Antibody substitutions at a helix and strand site on a bacterial DUF1330 protein

The chemical problem at this site on a bacterial DUF1330 domain-containing protein was its mixed surface. Leucines and valines lay among glutamines, lysines and an arginine, spread over helices and strands, so an antibody had to cover nonpolar patches without leaving buried polar groups short of partners. All structures and binding effects here were computed rather than measured, and may be mistaken.

Target sequence: MAAYCFFDVREVTDPVKLDQYKNGVLATVQQHGGRYLLLGGQCDRVEGTWQPVTPVLIQFPSLEQAYKWYNSEAYKPLKALRLAATSGDAVFMESVPSDFVRDG

Starting antibody Fv: VH: QVQLVQSGAEVKKPGASVKVSCKASGYTFDDNALNWMRQAPGQGLEWMGWILFDSGETTYADKFQGRVTFTLDTSISTAYMELSRLRSDDTAVYYCARPDPIGIGEIEEYWGQGTLVTVSS VL: DVVMTQSPLSLPVTLGQPASISCRSSQSFDNGLDMIFVHWYLQKPGQSPQLLIYLASKRVSGVPDRFSGSGSGTDFTLKISRVEAEDVGVYYCMQSFLTEDTFGQGTKLEIK

Modelled complex:
């Protein structure tokens, strides 16, 4: 099962620290087999009251791998920069199993 | 300091297989991705795929799907790329490479020295 | 899927003069975070490729400041403000956003 790490960056409070974060984060994501699927794209609210502001979505091969990334020594100082530079929310989600919809 | 040292040049016949090694030092493989590229003589760079050492997950470029296999021997910090059913247009220098963060907000990328594989009859 | 097209493919330059290399992608890499996953490599004669510029414009540590990268959307440029003899080699752009990394064809820079 793949993992999907969703981040909603609602406000940027320190653009310099966010830039330092952006310069280093790709390498840490790649080191853990991650792939960006959303990078602040348009969000159209079709119902309800939740409106993401700046959505980021990263796919990892598994939830275990996503947590290895999130807790890695390489990511730890970058996580501190992001948390100091922004406000928002993050949630990690799992896909269905890889053979969920199988025909053959 | 991270170093990637690859195996030596090989000469193969069409239809054979080749296995190129990439030995890492200066870090463990347990949470790193390694990319494989090749470059035919006088040609540009071509990405072949990557392997993630912790899970063994692989991604192969569509062009090589079914002919290439990436494997690991973590006990000796070595990755392998095996290419089967070789053709003359598989003659190339094969590279392993990985990105590495250095300090906050900075990166480097380390490349092996390359392995020439020659496919000739 | 994504095609990275470089121009020129051959770039003879007089020592000390500026050089400019263009890379055009088949799709836009613009996003809401200004993280453009386009990178530039130099392969000097007889050497492995080395990363010069990442995320379109960020110089790798140790790369001289005469190298600069720019661009957005589908159009990216590497500039060398004053070409030196050690700049000879083949320059590649590369995208790393999608599932498969894709290199441009390369631009061979030579001193004429």
């Amino acid at each position: 099962m793949a993992a999907y790490c969703f981040f909603d960056v609602r406000e940027v409070t320190d653009p310099v620290k966010l830039d330092q974060y952006k310069n280093g984060v790709l390498a840490t994501v790649q080191q853990h087999g991650g792939r960006y699927l959303l990078l602040g794209g348009q969000c159209d609210r079709v119902e309800g009251t939740w409106q993401p502001v700046t959505p980021v979505l990263i796919q990892f091969p598994s939830l275990e791998q996503a947590y290895k990334w999130y807790n890695s020594e390489a990511y730890k100082p970058l996580k501190a920069l992001r948390l100091a530079a922004t406000s928002g929310d993050a949630v990690f989600m799992e896909s269905v199993p890889s053979d969920f919809v199988r025909d053959g | 300091q991270v170093q990637l040292v690859q195996s030596g040049a090989e000469v193969k016949k069409p239809g054979a297989s080749v296995k190129v090694s990439c030995k890492a030092s200066g870090y463990t493989f347990d949470d790193n991705a390694l990319n494989w590229m090749r470059q035919a003589p006088g040609q540009g760079l071509e990405w072949m795929g990557w392997i993630l050492f912790d899970s063994g997950e692989t991604t192969y470029a569509d062009k090589f799907q079914g002919r290439v296999t990436f494997t690991l021997d973590t006990s000796i910090s070595t990755a392998y790329m095996e290419l089967s059913r070789l053709r003359s247009d598989d003659t190339a220098v094969y590279y392993c490479a990985r990105p590495d963060p250095i300090g906050i907000g900075e990166i480097e990328e380390y490349w092996g020295q390359g392995t020439l594989v020659t496919v000739s009859s | 899927d994504v095609v990275m097209t470089q121009s020129p493919l051959s770039l003879p330059v007089t020592l000390g003069q500026p050089a400019s290399i263009s890379c055009r992608s088949s799709q836009s890499f613009d996003n809401g975070l200004d993280m453009i996953f386009v990178h530039w490599y130099l392969q000097k004669p007889g050497q492995s490729p080395q990363l010069l510029i990442y995320l379109a414009s960020k110089r790798v540590s140790g790369v001289p400041d005469r190298f600069s990268g720019s661009g957005s959307g589908t159009d990216f440029t590497l500039k060398i403000s004053r070409v030196e003899a050690e700049d000879v080699g083949v320059y590649y752009c590369m995208q790393s956003f999608l599932t498969e990394d894709t290199f441009g064809q390369g631009t061979k820079l030579e001193i004429k």

H: and L: mark the antibody's heavy and light chains, and unprefixed residues belong to the target. Numbering is sequential along each chain. Each mutant was built on and compared with the template, meaning the best design up to that point.

1. The L:Tyr54→Leu mutant looked like neither a better nor a worse binder than the template in the prediction. This framework position only grazed Asn23 with either side chain, and a new backbone hydrogen bond between L:Leu33 and Leu39 brought no evident benefit. The tyrosine stayed.

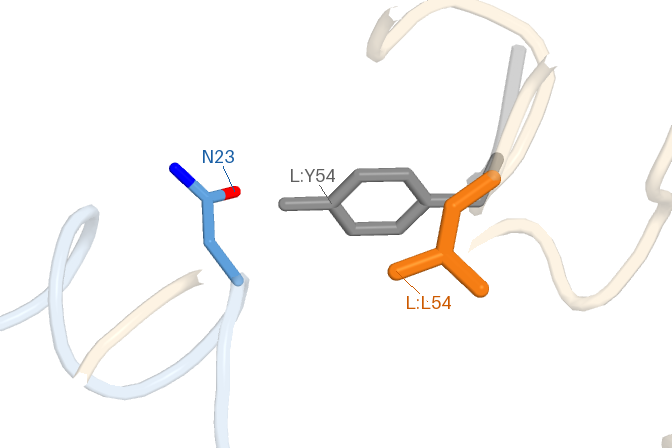
L:Tyr54→Leu beside Asn23, with the old side chain in gray, the new one in orange and the target in blue. Dashes in these pictures mark polar contacts in a single prediction; the text goes by what most predictions agree on, which may be fewer bonds.

2. Predicted binding improved after L:Gly32→Pro, and this mutant became the template. In CDR-L1, glycine's backbone hydrogen bond with Leu39 gave way to a proline ring resting against Gly40. L:Leu33 also reached Gly40 and L:Met35 reached Leu39, while H:Glu57 left Pro61. Proline has no backbone NH to donate, but the added packing may have outweighed the lost bond in this background.

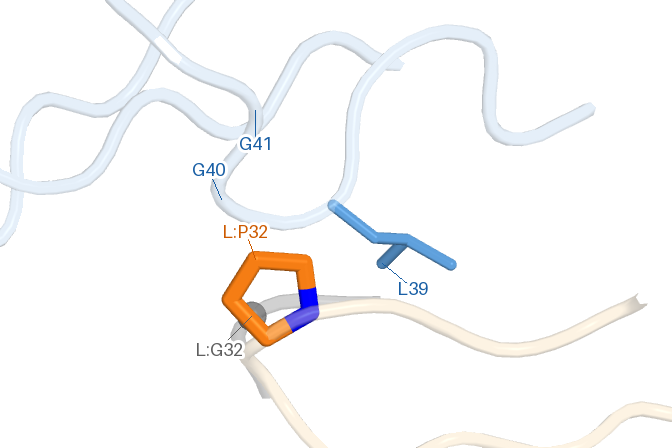
L:Gly32→Pro with target residues Leu39, Gly40 and Gly41.

3. With H:Pro99→Leu and H:Pro101→Ile together, binding probably improved, according to the model. In CDR-H3, H:Leu99 kept the backbone hydrogen bond to Gln31 and added contact with Ala27. H:Ile101 covered Ala27, Thr28, Gln31 and Ala74, where proline had met only Gln31. Among other shifts, L:Tyr54 gained a hydrogen bond to the Ala27 backbone and H:Ile107 lost contact with that residue. Fuller coverage of the helix was a plausible cause, though neither substitution could be credited alone. Both were carried forward.

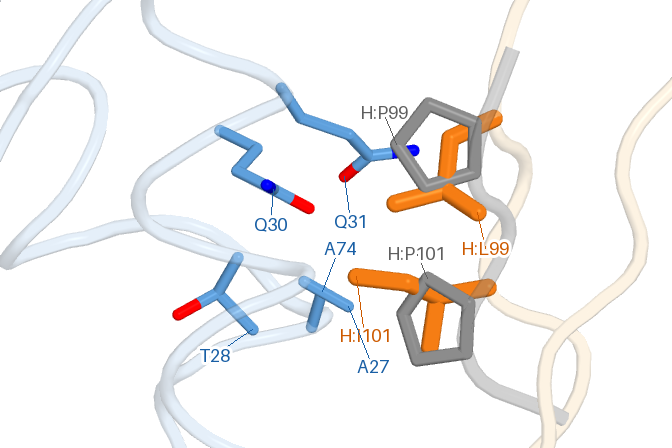
H:Pro99→Leu and H:Pro101→Ile with Ala27, Thr28, Gln30, Gln31 and Ala74.

4. When H:Asp31→Tyr and H:Leu99→Phe were modeled, the complex was about as stable as before. In CDR-H1, aspartate had offered a hydrogen bond to Gln65 and a salt bridge to Lys68, whereas tyrosine merely brushed Gln31 and His32. The phenylalanine extended leucine's packing from Ala27 to Gln30 and Gln31. A loss and a gain may have canceled, or both may have mattered little. Neither substitution was kept.

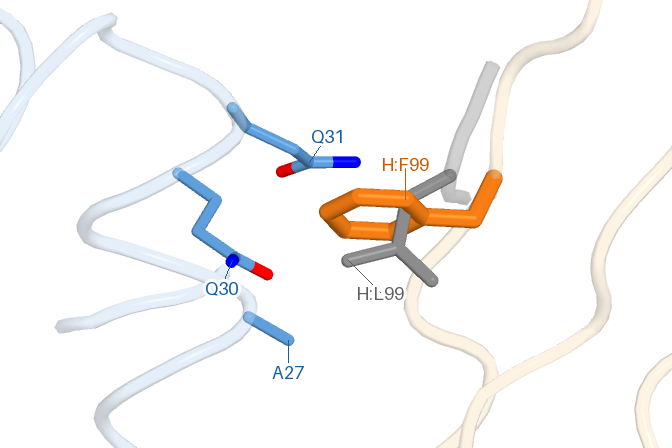
H:Leu99→Phe with Ala27, Gln30 and Gln31.

5. The H:Asp100→Glu mutant was predicted to bind about as well as the template, which stayed in place. Both acids made only marginal contact with Gln31, so the extra methylene preserved the charge and apparently found nothing new to touch.

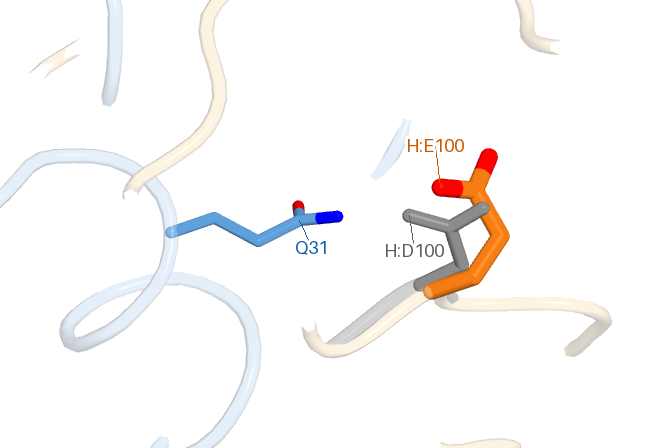
H:Asp100→Glu beside Gln31.

6. Computed binding after L:Met35→Phe was essentially unchanged. Methionine lay against Lys22 and Leu39, and the ring kept both contacts while adding Val25. The flexible nonpolar chain seemed to cover this patch adequately already, and it was retained.

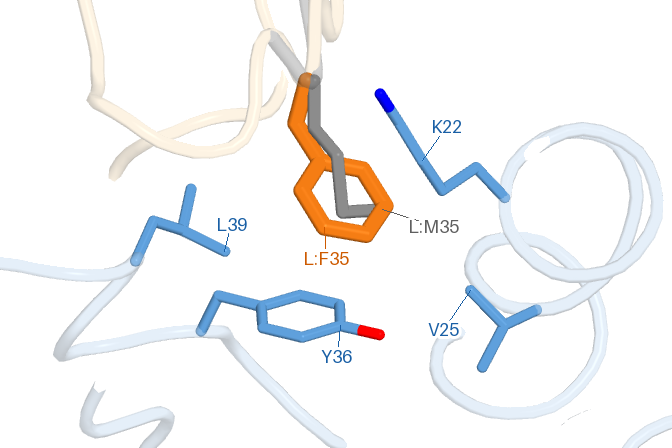
L:Met35→Phe with Lys22, Val25, Tyr36 and Leu39.

7. For L:Leu33→Val, binding was expected to persist unchanged. The shorter side chain lost Thr54 but still met Leu39, and the backbone hydrogen bond to Lys22 survived. That suggested the reach to Thr54 was dispensable. The template kept leucine.

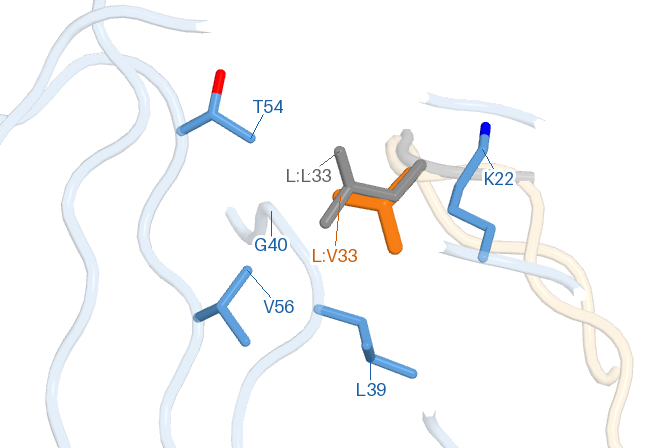
L:Leu33→Val with Lys22, Leu39, Gly40, Thr54 and Val56.

8. When H:Asp100→Pro was modeled, the complex was strongly destabilized, and the mutant was dropped. The position itself hardly touched Gln31 before or after, but its neighbors suffered: H:Leu99 lost Ala27, H:Ile101 lost Thr28, and L:Tyr54 lost its hydrogen bond to the Ala27 backbone. Proline restricts backbone angles and removes an NH, so it probably distorted CDR-H3. New contacts, including a salt bridge from L:Lys58 to Asp19, did not compensate.

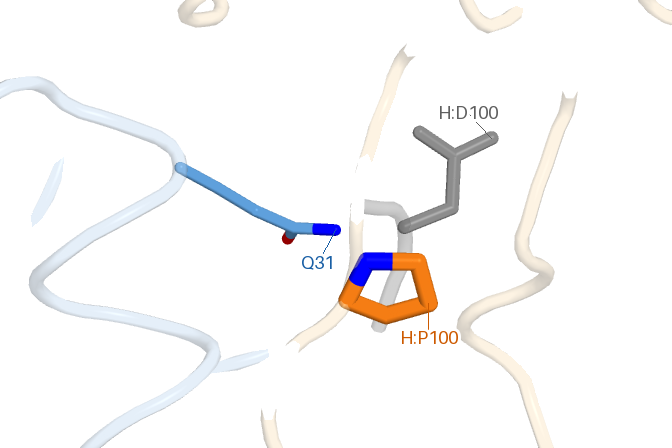
H:Asp100→Pro beside Gln31, with the old binder superimposed on the new pose.

9. The L:Ser96→Arg mutant looked like a worse binder than the template in the prediction. This CDR-L3 serine had hydrogen-bonded to Gln30, whereas arginine only leaned against it, and L:Thr99 lost contact with Arg35. A small hydroxyl likely suited this spot better than a long, positively charged chain. Serine stayed.

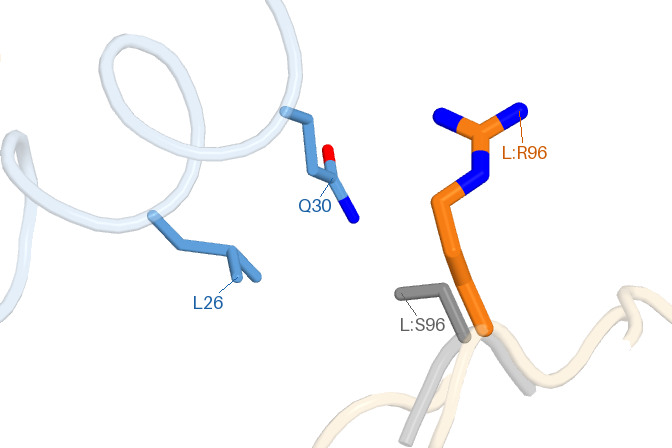
L:Ser96→Arg with Leu26 and Gln30.

10. Predicted binding after L:Phe37→Tyr and L:Leu55→Tyr was sharply reduced, and both were discarded. L:Tyr37 met Leu26, Tyr36 and Leu39 as phenylalanine had. In CDR-L2, L:Tyr55 kept Asn23 and Leu26 and gained a hydrogen bond to the Ala27 backbone, while L:Tyr54 lost its own bond there. These contacts did not explain so large a drop. Burying a hydroxyl or crowding Leu26 could have been costly, but the two substitutions were never separated.

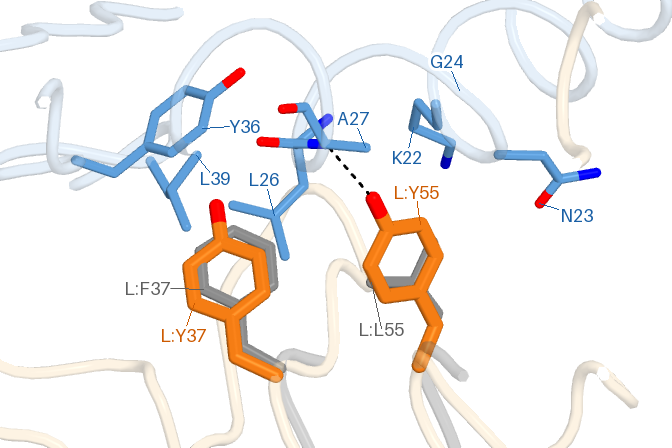
L:Phe37→Tyr and L:Leu55→Tyr with target residues including Asn23, Leu26, Ala27, Tyr36 and Leu39.

11. The H:Ile101→Val mutant came out level with the template in modeled binding. Valine still touched Ala27, Thr28, Gln31 and Ala74, so a smaller β-branched side chain appeared sufficient. Isoleucine remained.

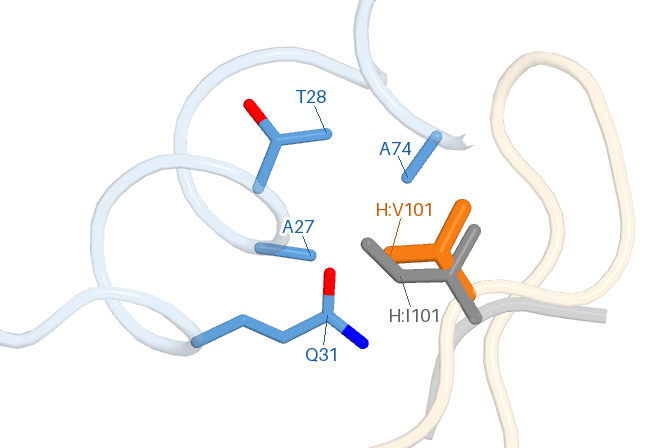
H:Ile101→Val with Ala27, Thr28, Gln31 and Ala74.

12. After H:Glu108→Gln and L:Pro32→Gly, computed binding was about the same, so the template stood. Neither residue at H:108 had a lasting target contact. Glycine gave up the packing against Gly40 and restored the backbone hydrogen bond with Leu39. Given mutant 2, a loss might have been expected. Either proline mattered less in this background, or removing the heavy-chain charge offset its absence.

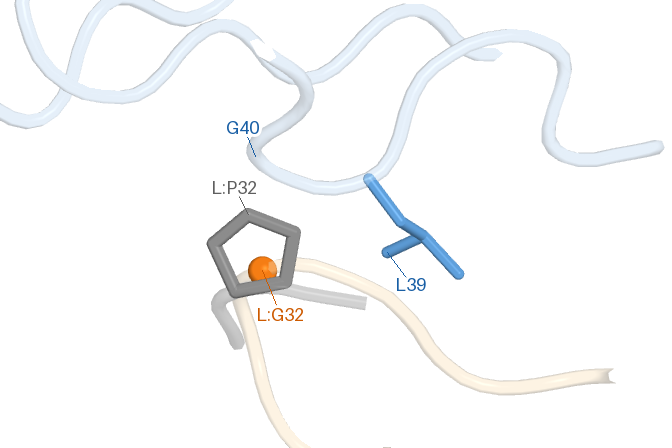
L:Pro32→Gly with Leu39 and Gly40.

13. For L:His39→Phe, the prediction was that binding probably held steady. Histidine had scarcely reached Leu26 and phenylalanine settled against it, while L:Thr99 lost contact with Arg35. The added nonpolar contact gave no net advantage, and histidine was kept.

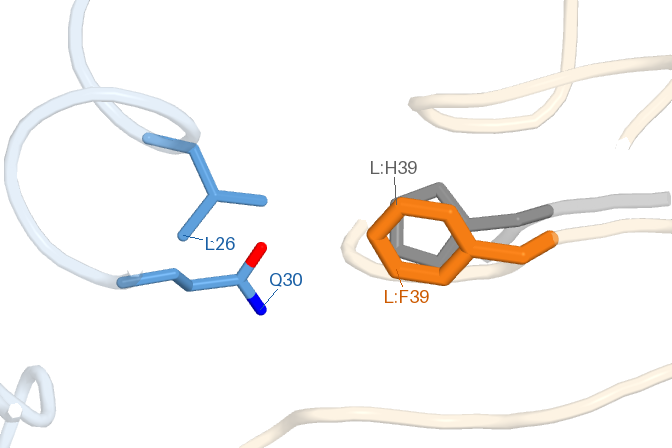
L:His39→Phe with Leu26 and Gln30.

14. Modeling L:Leu33→Trp left the stability of the complex essentially unaffected. Tryptophan preserved the backbone hydrogen bond to Lys22 and the contacts with Leu39 and Thr54, and spread onto Val9, Leu18 and Val56. Together with mutant 7, this suggested that coverage beyond Leu39 earned little here. Leucine again stayed.

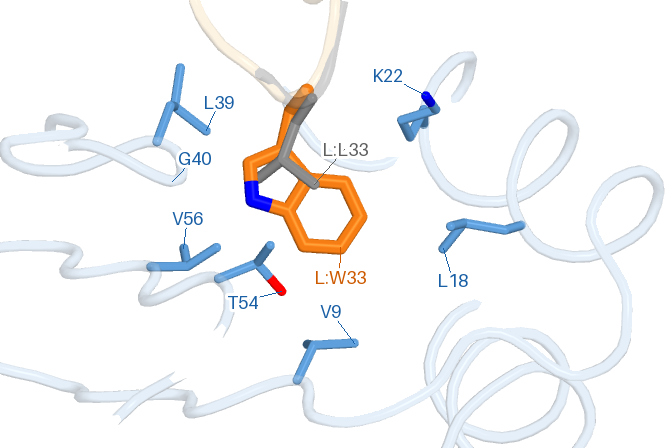
L:Leu33→Trp with Val9, Leu18, Lys22, Leu39, Gly40, Thr54 and Val56.

15. The L:Leu98→Gly mutant looked like a better binder than the template in the model, and replaced it. Leucine had made no consistent target contact, whereas the glycine backbone hydrogen-bonded to Arg35 and to the backbone of Tyr36. L:Phe97 gained Tyr36 and Leu37, and L:Thr99 exchanged its packing against Arg35 for a backbone hydrogen bond. Glycine's small size and conformational freedom probably let CDR-L3 lie closer along the target strand.

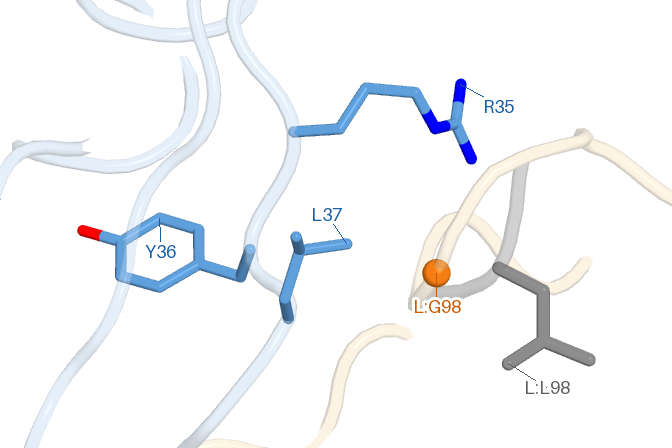
L:Leu98→Gly with Arg35, Tyr36 and Leu37.

The best design overall carried L:Gly32→Pro, H:Pro99→Leu, H:Pro101→Ile and L:Leu98→Gly. It was predicted to bind far better than the start, with a confidently modeled interface.

Final sequence: VH: QVQLVQSGAEVKKPGASVKVSCKASGYTFDDNALNWMRQAPGQGLEWMGWILFDSGETTYADKFQGRVTFTLDTSISTAYMELSRLRSDDTAVYYCARLDIIGIGEIEEYWGQGTLVTVSS VL: DVVMTQSPLSLPVTLGQPASISCRSSQSFDNPLDMIFVHWYLQKPGQSPQLLIYLASKRVSGVPDRFSGSGSGTDFTLKISRVEAEDVGVYYCMQSFGTEDTFGQGTKLEIK

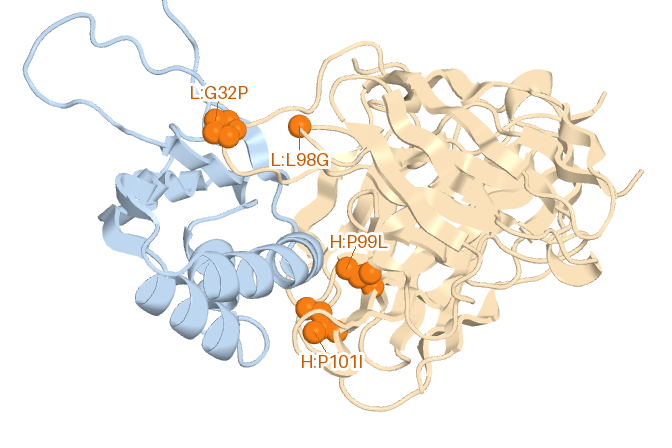
The whole final complex, with the target in pale blue, the antibody in pale orange and side chains that differ from the start as orange spheres.

Against the target helix around Ala27 and Gln31, the predictions favored nonpolar side chains at H:99 and H:101, with leucine at the first and isoleucine or valine at the second. Along the strand from Arg35 to Leu39, they favored glycine at L:98, with the CDR-L3 backbone supplying hydrogen bonds and L:Phe97 supplying packing. L:Phe37 and L:Leu55 covered Leu26, and small, polar L:Ser96 partnered Gln30. Proline at L:32 helped when introduced, though its later value was uncertain. Salt bridges from H:Asp54 to Lys68 and from L:Asp101 to Arg35 also appeared in the final model, but neither position was varied.

The predictions disfavored proline at H:100, arginine at L:96 and the pair of tyrosines at L:37 and L:55, while larger aromatics at L:33, L:35 and L:39 were tolerated without gain. On this evidence, the target favored moderate nonpolar packing on its helix and a loop able to hydrogen-bond along its strand over added bulk.